Nanobody design against a Peribacillus phage integrase N-terminal domain

The target was a phage integrase N-terminal SAM-like domain-containing protein from Peribacillus, and the sequence used may cover just one domain of it. The site was a largely helical surface that included target residues E25, Y29, D32, M36, K40, I65 and Y71.

No measurements were made: the structures and all effects on binding were computed. The binder was a 123-residue nanobody, numbered sequentially along its chain rather than by an antibody scheme.

Target sequence: MLIKDLLKEFSFDLQIKNYSKRTIESYKYNIDQLIMFLDKQHEISDIEDVSSLHIKRFVQYQLEIGNKSNYINTIIKSVRAFYGYLVSEE

Starting nanobody: QVQLQESGGGLVQAGGSLRLSCAASGQSFDDYNMGWFRQAPGKEREFVALILRGGDSTYYADSVQGRFTISRDNAETTVYLQMNSLKPEDTAVYYCAATRGGSRDDSDSYSYWGQGTQVTVSS

Structure prediction before any mutation:
Amino acid sequence: MLIKDLLKEFSFDLQIKNYSKRTIESYKYNIDQLIMFLDKQHEISDIEDVSSLHIKRFVQYQLEIGNKSNYINTIIKSVRAFYGYLVSEE
Amino acid sequence: QVQLQESGGGLVQAGGSLRLSCAASGQSFDDYNMGWFRQAPGKEREFVALILRGGDSTYYADSVQGRFTISRDNAETTVYLQMNSLKPEDTAVYYCAATRGGSRDDSDSYSYWGQGTQVTVSS
């Protein structure tokens, strides 16, 4: 399953749960950064190929490019919400 | 190590269209997400649009959604902003900017900036 297609499903679920457009776009933007990282660094596009180590490396990458801790915490929150959704819908 | 130069600004009547270009020079254009900001007189610089380095993901400010389209051509190292259905409130200096990541709306997240191009929309 392509991660980008699962992100579309997650975005629709947030709409059903009555999240604001701004909040949904923030989640989508943060997960898109993960998708781009997985593609560039690991050539991964399928959710089945993503490990917890890949997520840890993504967070390390965000630190390395100089992002502030407040922003990195927002990304981590978005990634956790996305994976919580994916687990609940298995 | 990216230098950015905008072009394509000018005077246009409300309802009209303009296409802005941002030529990039230097190394590693393909590694950057590219965005447009604008600044009207007496106002803070505000986010307009962002395209991620892969070219498939685009983001827009609410005020321009559906009217503006950002695109990029990595072979030409150029970013475009197609602006349709222009309104007087779109009048501003438009800046091209490059980032590796971070908050899309925060100008501090962008490492390289162009010098700006003026867009003026008359009623």

In the starting model, the binder's CDR2 lay across target Y29, D32, M36 and K40. CDR3 reached target E25, Y29, Q33, I65 and Y71, while D31 in CDR1 formed a salt bridge with target K40. Each candidate was made from, and compared with, the best design up to that point, called the parent sequence. Edited positions always refer to the binder.

Candidate 1. The edit S to Y at position 103, in CDR3, was predicted to be tolerated, with no real gain or loss. The serine had rested against target Y71, and the tyrosine did the same without finding another partner. Next door, binder G102 lost its backbone hydrogen bond to target Q33. In this setting the larger ring appeared to add little, and the parent sequence was kept.

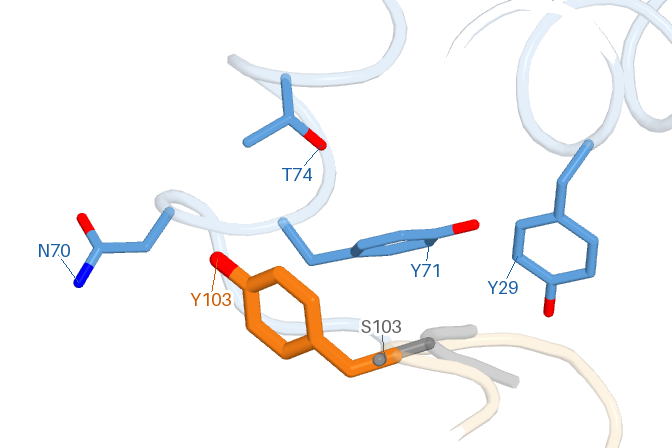
The edit S to Y at position 103 near target Y29, N70, Y71 and T74, with the old side chain in gray, the new one in orange and target residues in blue. Each close-up shows one of several predicted models, with close polar atoms joined by dashes; the text follows the consensus of the predictions, so the two can differ.

Candidate 2. Two CDR3 edits, G to L at position 102 and D to I at position 105, together gave a large predicted loss. The backbone of binder G102 had hydrogen bonded to target Y29, Q33 and Y71, whereas D105 had only grazed target R22. The candidate could not be placed reliably on the target. A glycine lying so close to the surface may have no room for a side chain, although this pair did not separate the two edits. Both were discarded.

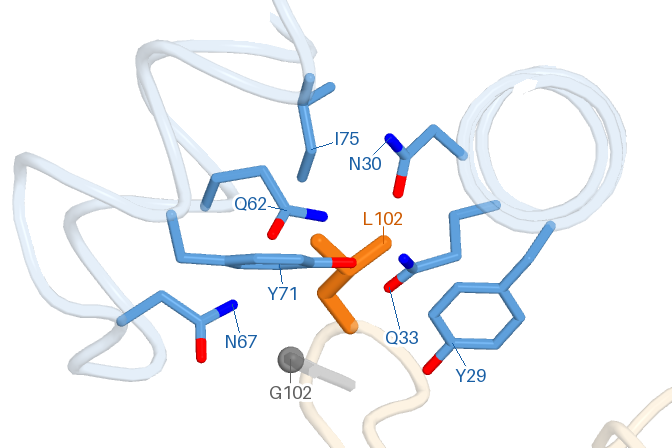
G to L at position 102, overlaid on the parent's pose, with target residues including Y29, Q33, N67 and Y71.

Candidate 3. Combining R to L at position 53 with Y to L at position 59, both in CDR2, was predicted to be damaging. Binder R53 had lain against target M36 and K40, and binder Y59 had packed on target Y29 while hydrogen bonding to D32. No dependable pose emerged for the double leucine. Leucine is shorter than either residue and cannot make that hydrogen bond, so either edit could have contributed. The parent sequence stayed.

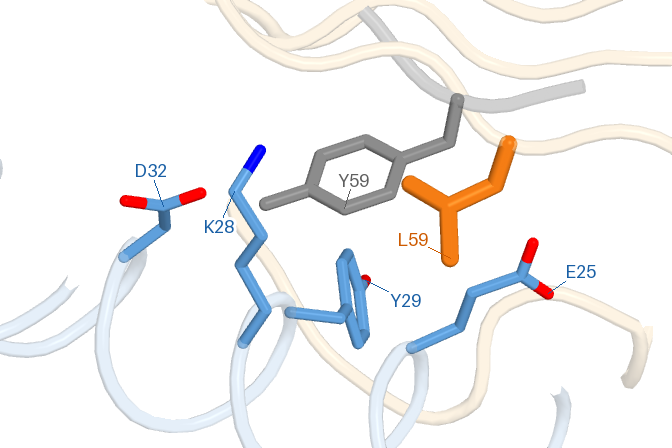
Y to L at position 59 beside target E25, K28, Y29 and D32.

Candidate 4. A large predicted loss followed from G to L at position 101 together with G to V at position 102. In the parent, binder G101 had brushed target Q33, I65 and N67, and G102 had made its three backbone hydrogen bonds. The model no longer settled on a convincing arrangement. Branched side chains take up space and restrict backbone angles, and either effect could have kept this part of CDR3 from lying against the target. Neither edit was kept.

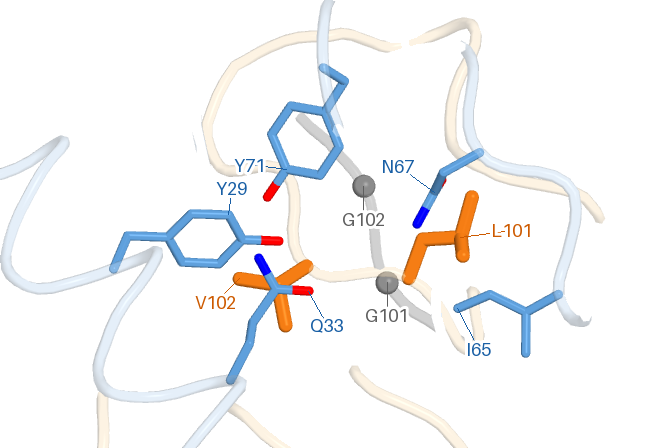
G to L at position 101 and G to V at position 102, overlaid on the parent's pose, with target Y29, Q33, I65, N67 and Y71.

Candidate 5. Changing R to W at position 53 produced a predicted gain. The arginine had packed against target M36 and K40, and the tryptophan kept both while extending to I35 and D39. Its broad ring plausibly made a better cover for the hydrophobic isoleucine and methionine, and it removed a positive charge from beside the target's lysine. This candidate became the parent sequence.

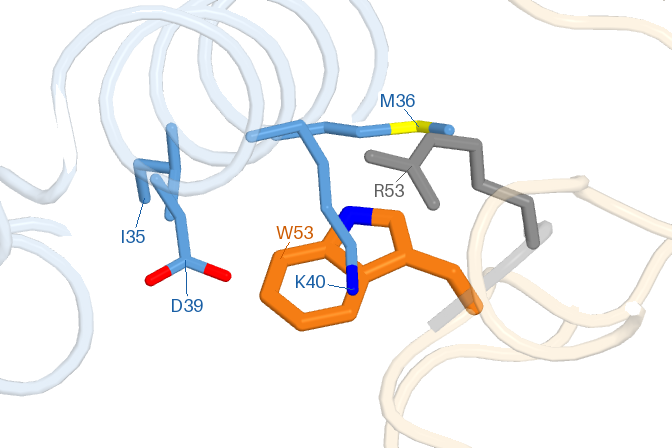
R to W at position 53 with target I35, M36, D39 and K40.

Candidate 6. The pairing of S to T at position 28, in CDR1, with S to F at position 57, in CDR2, was predicted to be advantageous. Position 28 had no lasting contact with the target in either form. At position 57, a hydrogen bond to target D32 gave way to ring packing against D32, I35 and M36. The binder also shifted. Its L52 met target M36, its Y59 packed on target D32, and its framework D62 formed a salt bridge with target K21. Meanwhile binder D31 lost its salt bridge to target K40, and binder N33 left target M36. Added cover for the hydrophobic patch made the phenylalanine the likelier cause, but it was not tested alone. Both edits were carried forward.

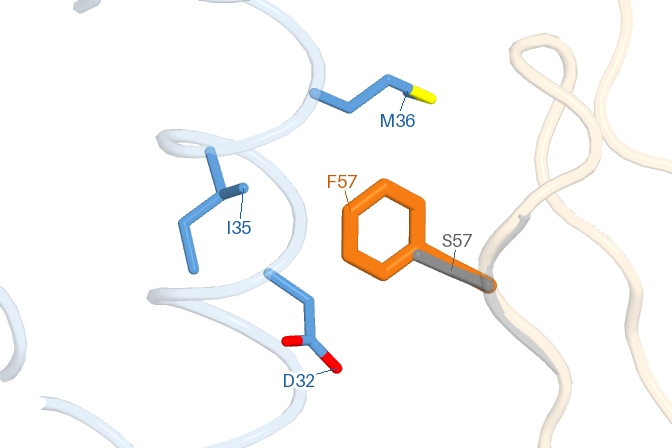
S to F at position 57 with target D32, I35 and M36, the earlier binder overlaid on the new pose.

Candidate 7. In CDR3, R to W at position 104 led to a predicted loss. The arginine had formed a salt bridge with target E25 and packed on Y29. Tryptophan touched both residues but offered no charge, and the backbone hydrogen bond from binder G102 to target N67 disappeared. Packing alone apparently did not replace these polar interactions, so the arginine remained.

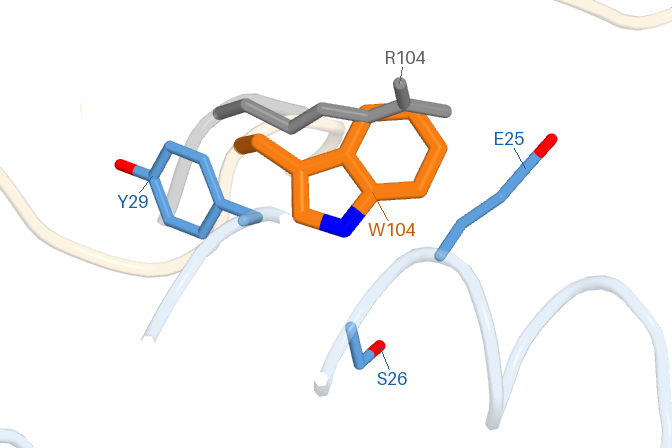
R to W at position 104 next to target E25, S26 and Y29.

Candidate 8. Replacing W with P at position 53 was predicted to be damaging. In the current parent's pose, the tryptophan packed on target M36 and K40 and hydrogen bonded to target Y61. Proline retained only the M36 contact. Its small ring had neither the reach nor a hydrogen bond donor, and it may also have constrained CDR2. The edit was dropped.

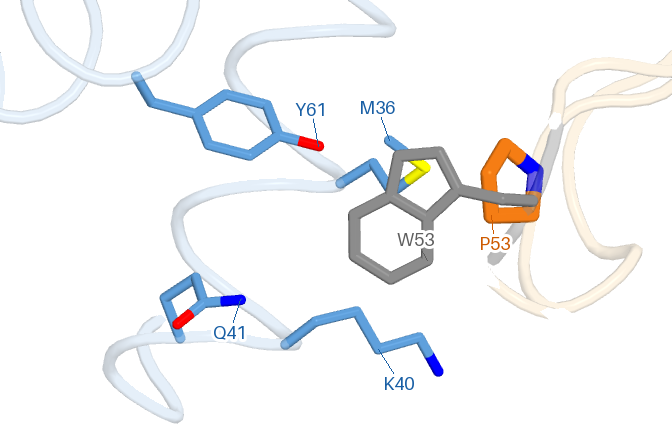
W to P at position 53 with target M36, K40, Q41 and Y61.

Candidate 9. The CDR2 edit L to F at position 52 came out as a predicted loss. Leucine had touched target M36, while phenylalanine touched Y29, D32, Q33 and M36. Binder S103 also gained packing on target Y71, but binder G102 lost its hydrogen bond to target N67. The broader contact did not explain the result, though the ring may have crowded the space beside CDR3. Leucine was retained.

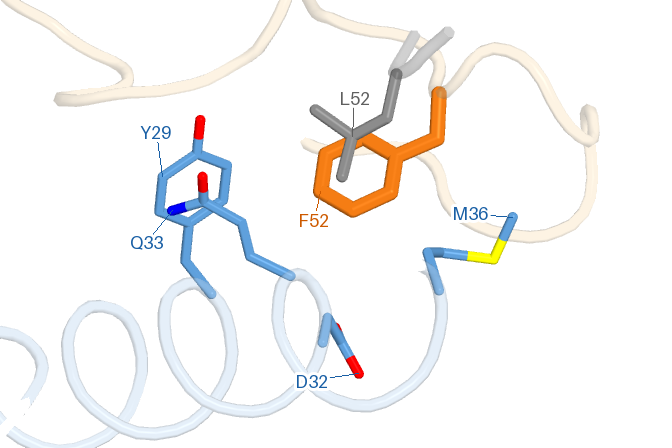
L to F at position 52 among target Y29, D32, Q33 and M36.

Candidate 10. Editing Y to F at position 59 caused a large predicted loss. The tyrosine had packed on target Y29 and D32 and hydrogen bonded to D32. Without the hydroxyl, the ring lay against target E25 and Y29, and the whole binder moved. Binder L52 traded target M36 for Y29, and binder F57 lost target D32 and I35, although binder D31 regained its salt bridge to target K40. The hydroxyl thus seemed to anchor CDR2 in register over the hydrophobic patch. The parent sequence was unchanged.

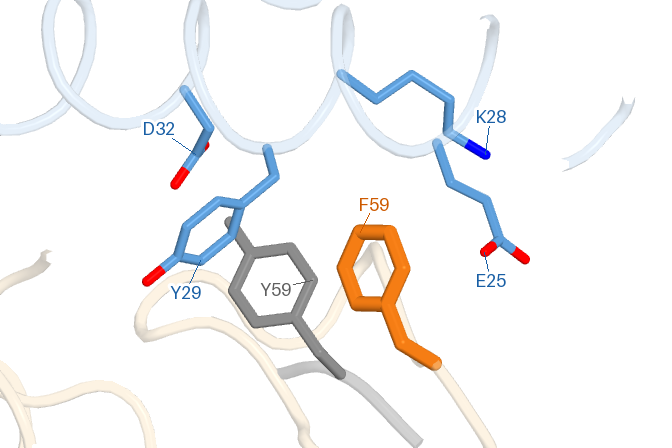
Y to F at position 59 with target E25, K28, Y29 and D32.

Candidate 11. The edit S to Y at position 103 was made again, now alongside T28, W53 and F57, and yielded a predicted gain. In this parent the serine only skimmed target Y29 and Y71, whereas the tyrosine packed on both Y71 and T74. The same edit had been neutral in candidate 1, so the intervening shift in pose may have opened a place for the ring. This became the new parent sequence.

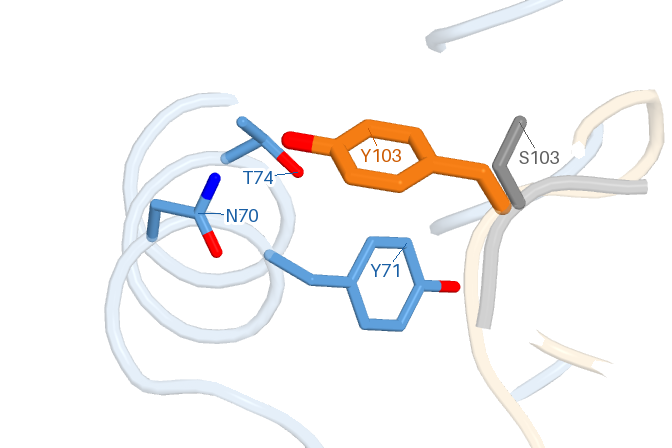
S to Y at position 103 with target N70, Y71 and T74.

Candidate 12. Together, F to A at position 57 and R to Y at position 104 were predicted to be severely damaging. Alanine made no stable contact where phenylalanine had covered target D32, I35 and M36. At position 104, both the old and new residues packed on target Y29. The pose changed: binder L52 moved from target M36 to Y29 and D32, and binder W53 gained a hydrogen bond to target D32 while binder Y59 lost its hold on that residue. The rearrangement of CDR2 suggested a role for the missing ring, but the loss of the arginine could also have mattered. Neither edit was adopted.

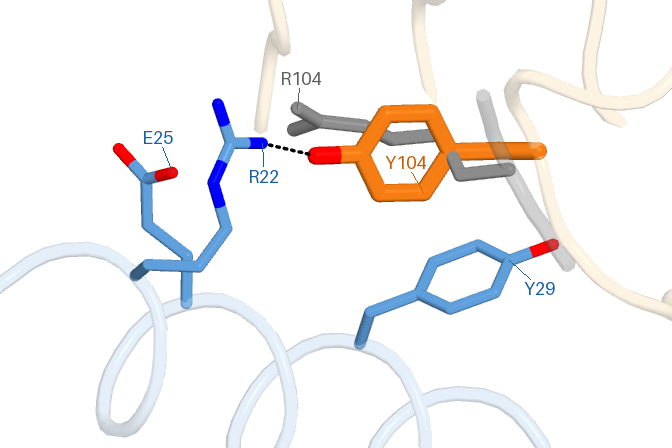
R to Y at position 104 near target R22, E25 and Y29.

Candidate 13. Restoring two starting residues, with W to R at position 53 and F to S at position 57, brought a large predicted loss. Arginine still touched target M36 and K40, and serine recovered its hydrogen bond to D32 but left I35 and M36. Binder L52 gained contacts with target Y29 and D32. Binder Y59 stopped packing on target D32 and gained a hydrogen bond to the backbone of target Y29. These additions apparently did not make up for removing both rings from the patch, and the parent sequence stood.

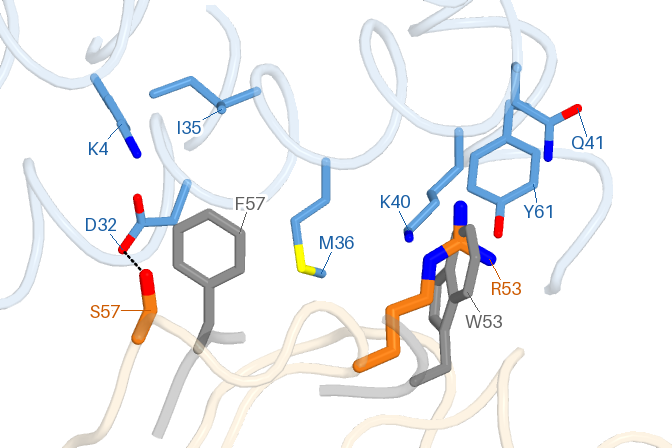
W to R at position 53 and F to S at position 57, with target residues including D32, I35, M36 and K40.

Candidate 14. For G to L at position 102 combined with Y to S at position 103, the predicted loss was large. Binder G102 had made backbone hydrogen bonds to target Y29, N67 and Y71, and binder Y103 had packed on target Y71 and T74. The candidate had no trustworthy pose. It differed from candidate 6, which did have one, only by the leucine, which pointed to a poor fit for that side chain at position 102. Both edits were set aside.

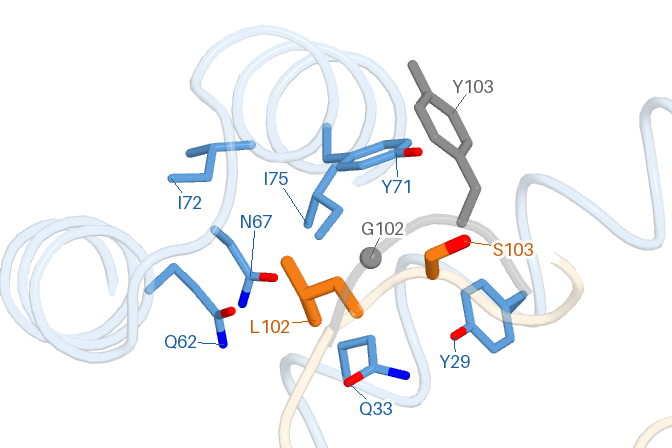
G to L at position 102 and Y to S at position 103, with target residues including Y29, Q33, N67 and Y71.

Candidate 15. The CDR3 edit R to Y at position 100 was predicted to be strongly damaging. Arginine and tyrosine both packed on target I65, so the contacts left the result unexplained. The arginine's charge or flexibility may have helped to shape the loop. It stayed in the parent sequence.

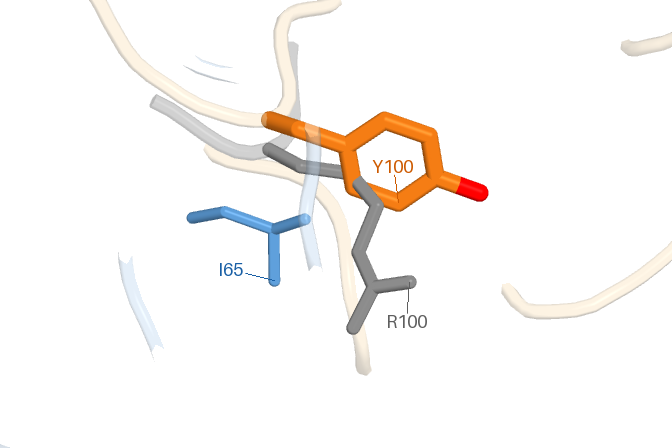
R to Y at position 100 beside target I65.

Candidate 16. On its own, G to F at position 101 resulted in a large predicted loss. The glycine had been in light contact with target I65 and N67, and with phenylalanine the binder's placement became uncertain. As in candidate 4, a bulky side chain may have blocked the close approach of CDR3 or disturbed its turn. The edit was not kept.

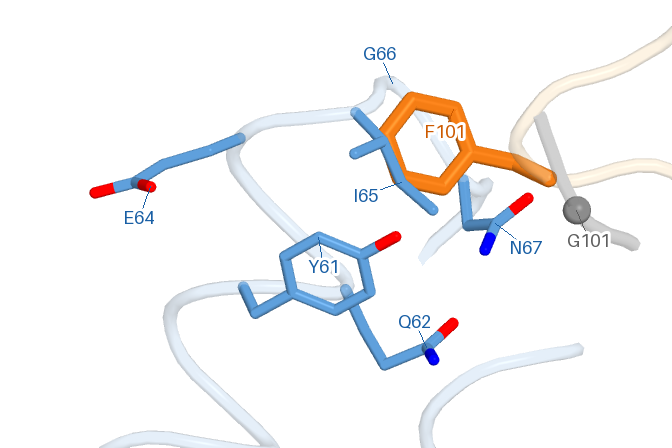
G to F at position 101, overlaid on the parent's pose, with target residues including Y61, I65, G66 and N67.

The best design overall was candidate 11, which carried S to T at position 28, R to W at position 53, S to F at position 57 and S to Y at position 103. It showed a large predicted gain over the start, and its interface was modelled with confidence.

Final nanobody: QVQLQESGGGLVQAGGSLRLSCAASGQTFDDYNMGWFRQAPGKEREFVALILWGGDFTYYADSVQGRFTISRDNAETTVYLQMNSLKPEDTAVYYCAATRGGYRDDSDSYSYWGQGTQVTVSS

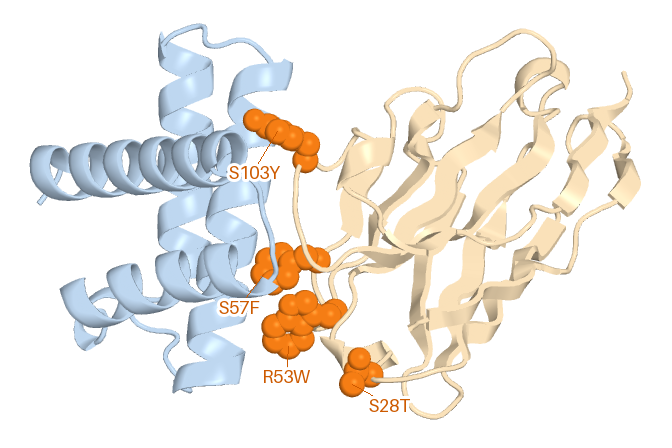
The final complex, with the target in pale blue, the binder in pale orange and the side chains that differ from the start as orange spheres.

On the CDR2 side, the predictions favored large aromatic residues over the target's I35 and M36 patch: binder W53 against target M36 and K40, and binder F57 against target D32, I35 and M36. Leucine was preferred to phenylalanine at position 52. Position 59 called for tyrosine, with its ring on target Y29 and its hydroxyl bonded to target D32. Binder L50 on target Y29 and the salt bridge from binder D62 to target K21 also belonged to the interface, but neither position was varied.

In CDR3, the predictions favored glycine at positions 101 and 102, with the backbone of G102 bonded to target Y29, N67 and Y71. They favored tyrosine at position 103 against target Y71 and T74, once the earlier edits were in place. Arginine fared better than the aromatic residues tried at position 100, by target I65, and position 104, by target Y29. The changes to avoid, on these predictions, were bulk at the two glycines, smaller residues at positions 53 and 57, and removal of the hydroxyl at position 59.